The target is an HTH LytTR-type domain-containing protein from Eubacteriales, possibly just one domain of it. The binder is an antibody Fv, numbered sequentially along each chain.

Target sequence: MNVIVEEQEDLIEDQVVIYCREENQEIRKIKGFIKNINTKLCTSLDFKKVMITPDEIYYIESVDKKTFVYIKDKVLECSLKLYEIEDRFKEFSFFRANKSTIVNVMYIKDINILLNRNLLVTLESKEKITISRRNVKDFRKLIGWE

Starting design: VH: EVQLVESGGGLVKPGGSLKLSCTASGFTFNIFRMSWVRQTPEKRLEWVAFIYNSGSSTYYPDTVKGRFTISRDNAENTLYLQMSSLKSEDTAIYYCARQFFMVFDYWGLGTTLTVSS VL: DIQMTQSPSSLSASLGGRVTITCKASQDISNDVAWYQHKPGKGPRLLIHYAYRLQPGIPSRFSGSGSGRDYSFSISNLEPEDVATYYCLQDYSGYSFGAGTKLELK

The two are predicted to dock like this:
């Protein structure tokens, strides 16, 4: 296996390109390792780039076609749409709670069942997120509450 | 249904090593933080190790830090506890536990480690 | 380190009766308390989290209350299956269990 590193000073971020005859098990292991190193989300605060890991995120909200990422004591903006975030971070503890919100299941502190059969989720941050009833079945399966 | 099944317990001499395993089913394993918790012969419960859902961070109480290593294989739905430099005080039933609501909501049946000369 | 002082260490009570177990934390833990039931040969079972939130599938005869440092757990209308050891847990900072309360029937 040949490895080539080419420095380019004008790059915004580092890139890895794999040229292979077929994606075999060894190539999948290398791809998995690279994904684990580069599992960060590019966000912004006051026009400055902020790189965060998904483990820092309490929830993500879409408001007026803008994506806001909520971490401890800060709100950041992200250029990705909710569905892009879901696809990119399938292996993390994100769950689409409703049309406008992704919740990090890892930070759920409590759940209440509302009269309209929605779930009201309280996060460690004290913030409250609604899981809409159409998503409740998938959520219960995810956590083993059939 | 949620199930956690521990294995790998046994009898070990002081200074020895042993690796415990826990296989998870009935839920999406890779989105949950996981722990090992032990029950001593005196019937006390003690938290032993904690790992993030991705495996990115691990935490230990001082009593086992440097001797125990928690790890996970999310592709195999399996949690591990590698124990080394074992002491008689490590004799206990070891439980695999899932974290939800910031506490341990599901536990296995446990696997017994005995450290004796 | 947050210490949880659980009382009493053992209890004996009659069927249909009511028992109360207490845990006192060494500092304010803001309701970050859980209660567990443990029977020999089984794993612990979570009954209550966040001081008073009953887990799905747990009968309403189990209850929790308290605030600050002082927390209580009660079982009303005692049944034979309630024979177990009960533990409190704080999750405010790290994890600390109480020493346990063994419940027996008269």

The target's site combines nonpolar residues (F92, V105, M106, I111, L142, I143, W145) with charged ones, including helical D55 and the strand neighbours K109 and D110. All structures and outcomes here are computed, with each predicted complex judged at its interface, and none is measured.

## Trial 1: Heavy CDR-H1 and CDR-H3

Heavy F27W/N30Y/I31V/F101L outperforms the starting design in silico. Heavy Y30 trades a hydrogen bond to the backbone of target E91 for a ring resting against E91 and F92. Heavy V31 gives up F92 but keeps S93, V105 and L142. Heavy L101 stays on target K109, D110 and I111 while losing I108 and W145, and heavy W27 has no lasting contact where phenylalanine had only grazed the target.

The tyrosine's broad surface may help, but no single change can be credited. All four carry forward.

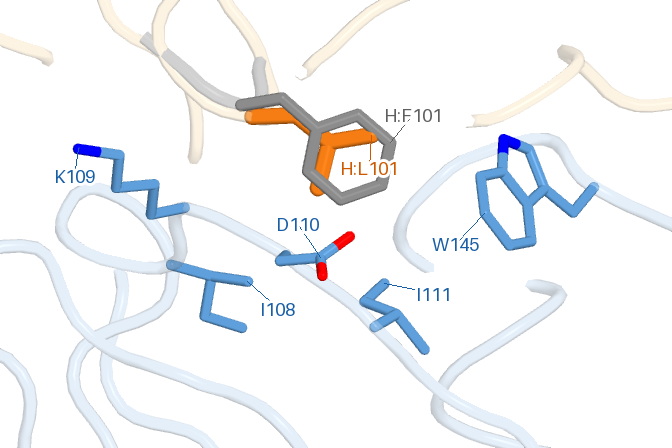
Heavy F101L beside target I108, K109, D110, I111 and W145, with the old side chain gray, the new one orange and the target's residues blue. Dashes in these pictures mark polar contacts in a single prediction; the text goes by what most predictions agree on, which may be fewer bonds.

## Trial 2: Light position 56

Light P56I performs about the same in silico as the best design so far. Proline and isoleucine both lie against target W145, suggesting that either nonpolar side chain serves at this CDR-L2 position. Proline stays.

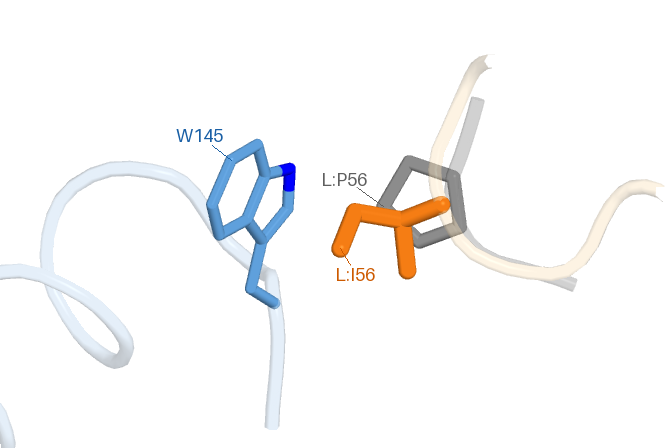
Light P56I next to target W145.

## Trial 3: Heavy CDR-H2 and CDR-H3

Heavy N53E/R98K/L101F/Y106L underperforms the best design so far by a wide margin in silico. The variant cannot be placed reliably on the target, so only the old contacts offer clues. Heavy N53 hydrogen-bonded to target S93, and heavy R98 to the backbone of I143. Heavy L101 covered K109 to I111, while heavy Y106 only brushed I143 to W145.

Lysine keeps arginine's charge but has less reach and lacks its flat hydrogen-bonding group, which may matter here. Heavy F101 was compatible with the starting pose, making it a less obvious suspect. The set is dropped.

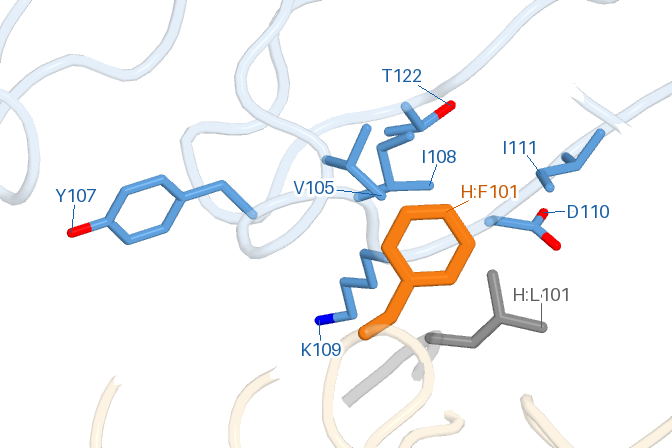
Heavy L101F, laid onto the earlier design's pose, near target V105, Y107 to I111 and T122.

## Trial 4: Heavy position 52 and light position 53

With heavy Y52I/light R53Y, the design underperforms severely in silico and its pose becomes uncertain. Heavy Y52 lay against target D55 and M106, a mixed surface suited to a ring with a polar tip. Light R53 formed a salt bridge with target D110. Isoleucine lacks the ring and tyrosine lacks the charge, so either change could contribute. Neither is kept.

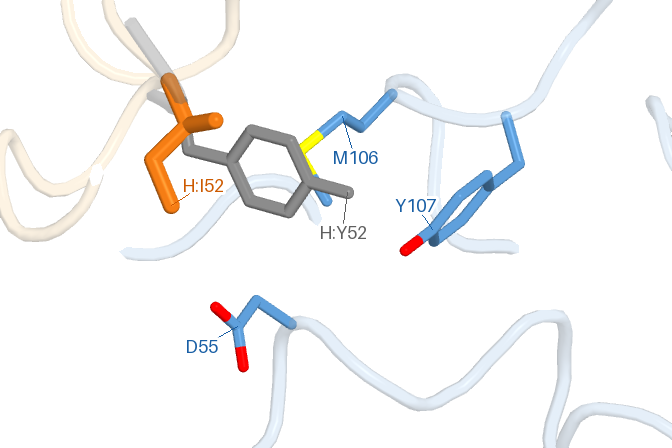
Heavy Y52I beside target D55, M106 and Y107.

## Trial 5: Heavy position 100 and light position 53

Heavy F100L/light R53N also underperforms heavily in silico, with no dependable placement. Heavy F100, in CDR-H3, nestled among target V105, I108, I111, I143 and W145. Leucine is nonpolar too, but may fill this cluster less well. Light N53 meanwhile removes the charge that paired with target D110. This trial cannot separate the two effects, and the pair is discarded.

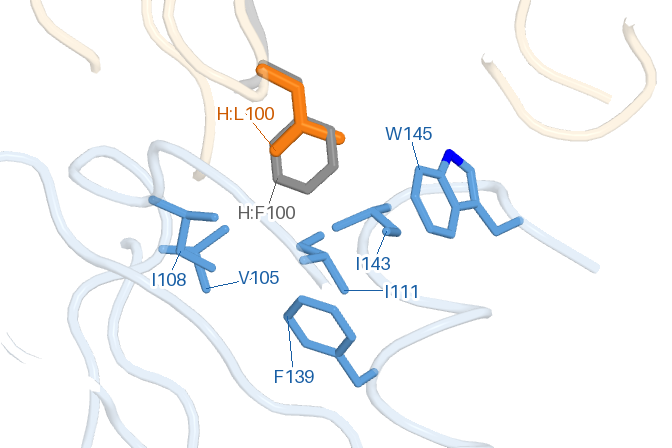
Heavy F100L among target V105, I108, I111, F139, I143 and W145.

## Trial 6: Heavy position 32

On its own, heavy F32I outperforms the best design so far in silico. Both side chains touch target I143, so the visible differences are nearby: heavy W27 now reaches I143, while heavy V31 loses V105. The smaller, branched residue may let CDR-H1 settle more comfortably around this helical part of the target. Heavy I32 carries forward.

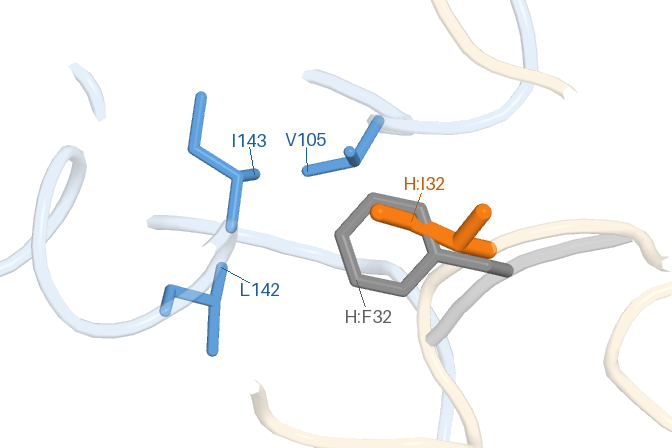
Heavy F32I beside target V105, L142 and I143.

## Trial 7: Heavy positions 30 and 98

In silico, heavy Y30M/R98N underperforms by a large margin and yields no trustworthy pose. By now heavy Y30 hydrogen-bonds to the backbone of target K90 as well as lying against E91 and F92. Methionine has neither the ring nor the hydroxyl, and asparagine is probably too short to reproduce heavy R98's bond to target I143. Either loss could matter, and both original residues stay.

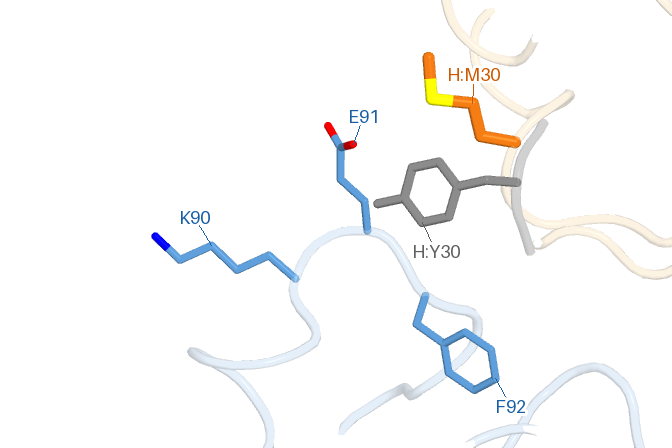
Heavy Y30M, overlaid on the earlier design's pose, with target K90, E91 and F92.

## Trial 8: Position 53 of each chain

Heavy N53P/light R53N outperforms the best design so far in silico. Heavy N53 hydrogen-bonded to target S93 and touched M106. Proline rests against both without that bond, and its rigid ring may steady CDR-H2. Light N53 replaces the salt bridge to target D110 with a neutral hydrogen bond.

Both changes carry forward, though their separate contributions are unknown. The salt bridge is evidently dispensable in this setting, which points to heavy F100L as the likelier problem in trial 5.

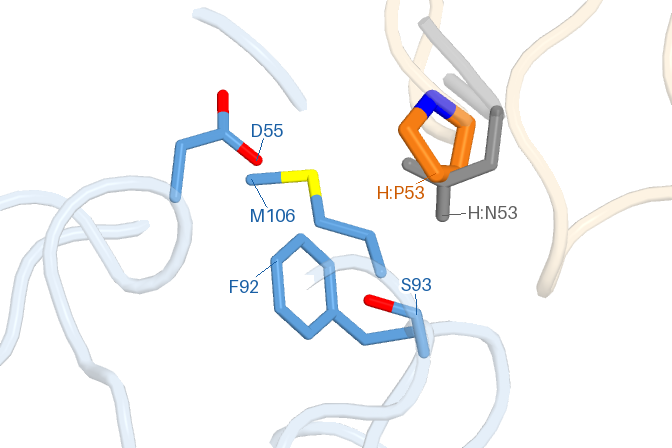
Heavy N53P near target D55, F92, S93 and M106.

## Trial 9: Heavy positions 100 and 101

Heavy F100V/L101K underperforms sharply in silico, leaving the pose unresolved. Valine is much smaller than heavy F100, which spanned target V105, I111, I143 and W145. Heavy L101 lay along K109, D110 and I111, where a lysine might pair with D110 but would also bring like charge near K109. An underfilled cluster would fit trial 5 too, although the lysine may share the blame. Neither change is retained.

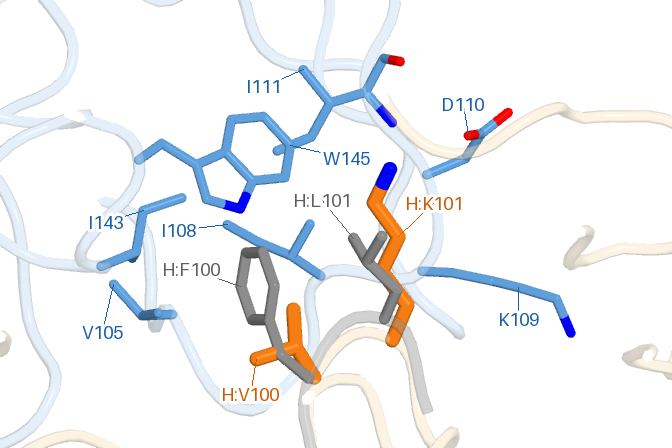
Heavy F100V/L101K, laid onto the earlier design's pose, with target V105, I108 to I111, I143 and W145.

## Trial 10: Heavy positions 28, 32 and 98, light position 50

The combination heavy T28Y/I32F/R98M/light Y50E greatly underperforms in silico, and no reliable complex emerges. Heavy T28 sat against target L142 with a hydrogen bond between their backbones, a close approach that tyrosine might crowd. Heavy F32 restores the earlier ring beside I143, and heavy M98 lacks arginine's donors for the I143 backbone. Light E50 replaces a ring on target K109 with an acid. The cause cannot be singled out, and all are dropped.

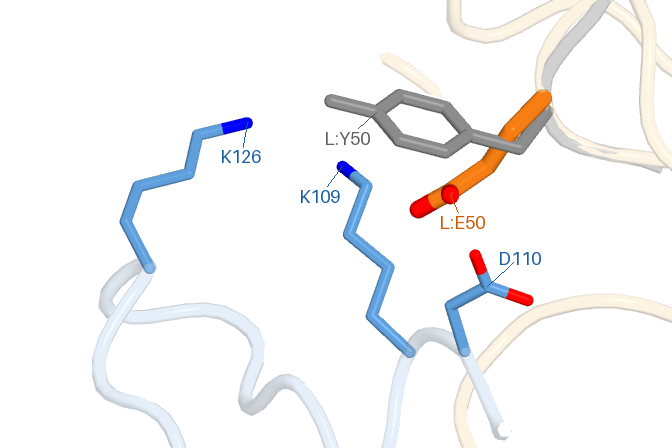
Light Y50E, overlaid on the earlier design's pose, near target K109, D110 and K126.

## Trial 11: Heavy position 56 and light position 50

Heavy S56I/light Y50D underperforms the best design so far in silico. Heavy S56 hydrogen-bonded to target D55, which isoleucine hardly reaches. Light D50 gains a salt bridge to target K109, but gives up tyrosine's packing and sits close to the similarly charged D110.

Repulsion or the lost hydrogen bond may outweigh the new pairing: a charge has to suit its partner's neighbours too. The pair is set aside.

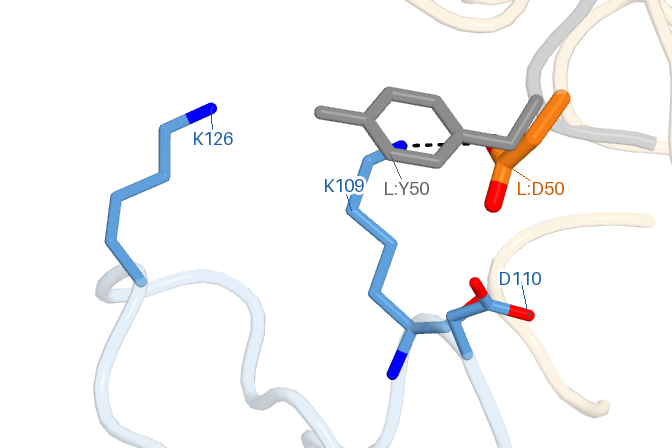
Light Y50D beside target K109, D110 and K126.

## Trial 12: Heavy positions 54 and 98

For heavy S54L/R98P, the result is a design that underperforms drastically in silico and has no clear placement. Heavy S54 hydrogen-bonded to target D55 and touched F92, whereas leucine is bulkier and has no hydroxyl. Proline cannot supply heavy R98's bond to target I143 and may distort the base of CDR-H3.

Neither is adopted. Every replacement of heavy R98 has accompanied a large decline, though always alongside other changes.

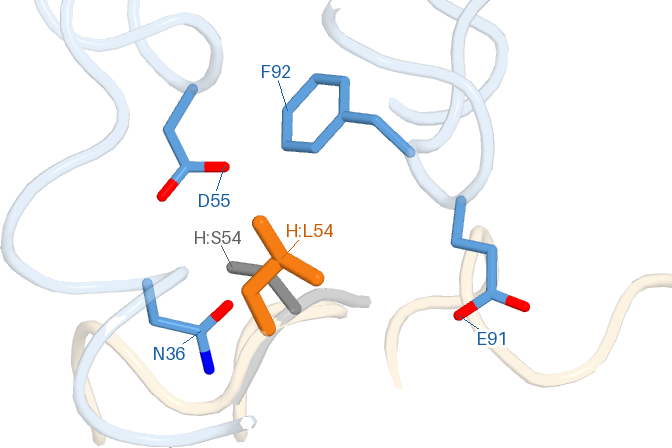
Heavy S54L, laid onto the earlier design's pose, near target N36, D55, E91 and F92.

## Trial 13: Heavy positions 30 and 54

Heavy Y30R/S54R underperforms steeply in silico, again without a credible pose. Target E91 and D55 might seem to invite arginines. However, heavy Y30's ring fitted against E91 and F92, with positive K90 close by, and heavy S54 already bonded to D55. As with leucine, bulk at heavy position 54 may be the difficulty, though losing the tyrosine could also explain it. Both changes are rejected.

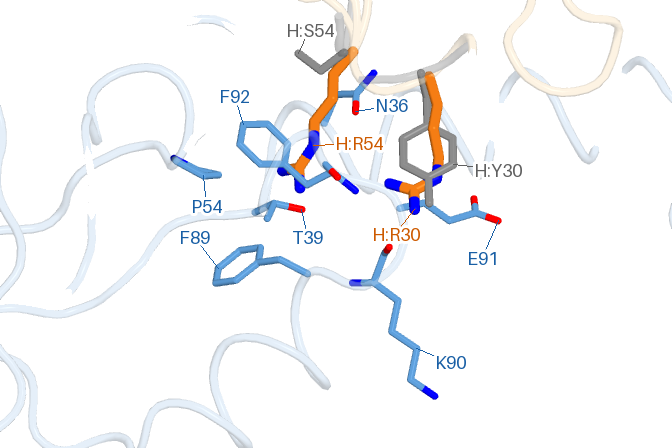
Heavy Y30R/S54R, overlaid on the earlier design's pose, with target N36, T39, P54 and F89 to F92.

## Trial 14: Heavy position 32

The reversion heavy I32F underperforms the best design so far in silico. Contact with target I143 persists and heavy V31 regains V105, but heavy R33 loses its hydrogen bond to the backbone of target M106. As in trial 6, the ring seems to affect how its neighbours sit. Isoleucine stays, now favored by direct comparisons in both directions.

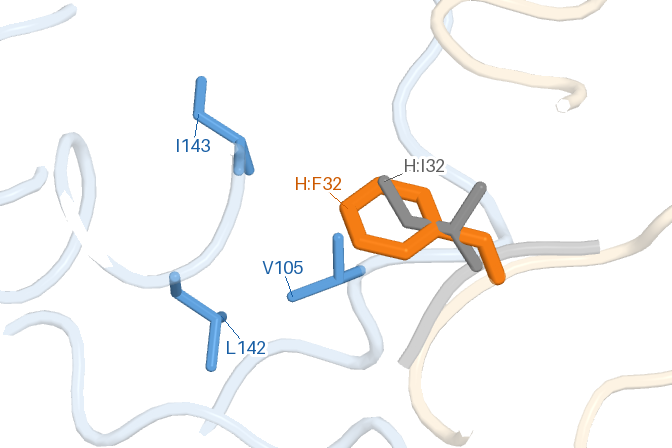
Heavy I32F beside target V105, L142 and I143.

## The resulting design

The best design overall comes from trial 8 and carries heavy F27W/N30Y/I31V/F32I/N53P/F101L with light R53N. It far outperforms the starting design in silico, with a confidently predicted interface.

Final design: VH: EVQLVESGGGLVKPGGSLKLSCTASGWTFYVIRMSWVRQTPEKRLEWVAFIYPSGSSTYYPDTVKGRFTISRDNAENTLYLQMSSLKSEDTAIYYCARQFLMVFDYWGLGTTLTVSS VL: DIQMTQSPSSLSASLGGRVTITCKASQDISNDVAWYQHKPGKGPRLLIHYAYNLQPGIPSRFSGSGSGRDYSFSISNLEPEDVATYYCLQDYSGYSFGAGTKLELK

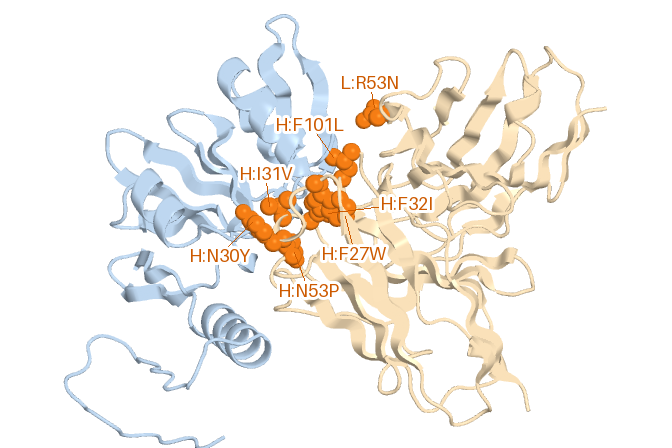
The whole final complex, with the target pale blue, the binder pale orange and side chains that differ from the start as orange spheres.

## What this target wants

The predictions favor a large aromatic residue at heavy 100, among target V105, I111, I143 and W145, with heavy L101 and M102 along the K109 strand. Beside target I143, they favor isoleucine over phenylalanine at heavy 32, the only preference isolated by single changes. Backbone hydrogen bonds surround this nonpolar centre: heavy T28 to target L142, R33 to M106, R98 to I143 and Y30 to K90.

Around target D55 and M106, the favored arrangement is heavy Y52, a compact P53, and small hydrogen-bonding serines at 54 and 56. Target K109 is met by light Y50's ring and light D32's charge, while light H49 and N53 hydrogen-bond to D110. Light 56 tolerates proline or isoleucine.

With the caution that these changes were tried only in combinations, the predictions argue against shrinking heavy F100, replacing heavy R98 or Y30, enlarging heavy S54 or S56, and placing an acid at light 50.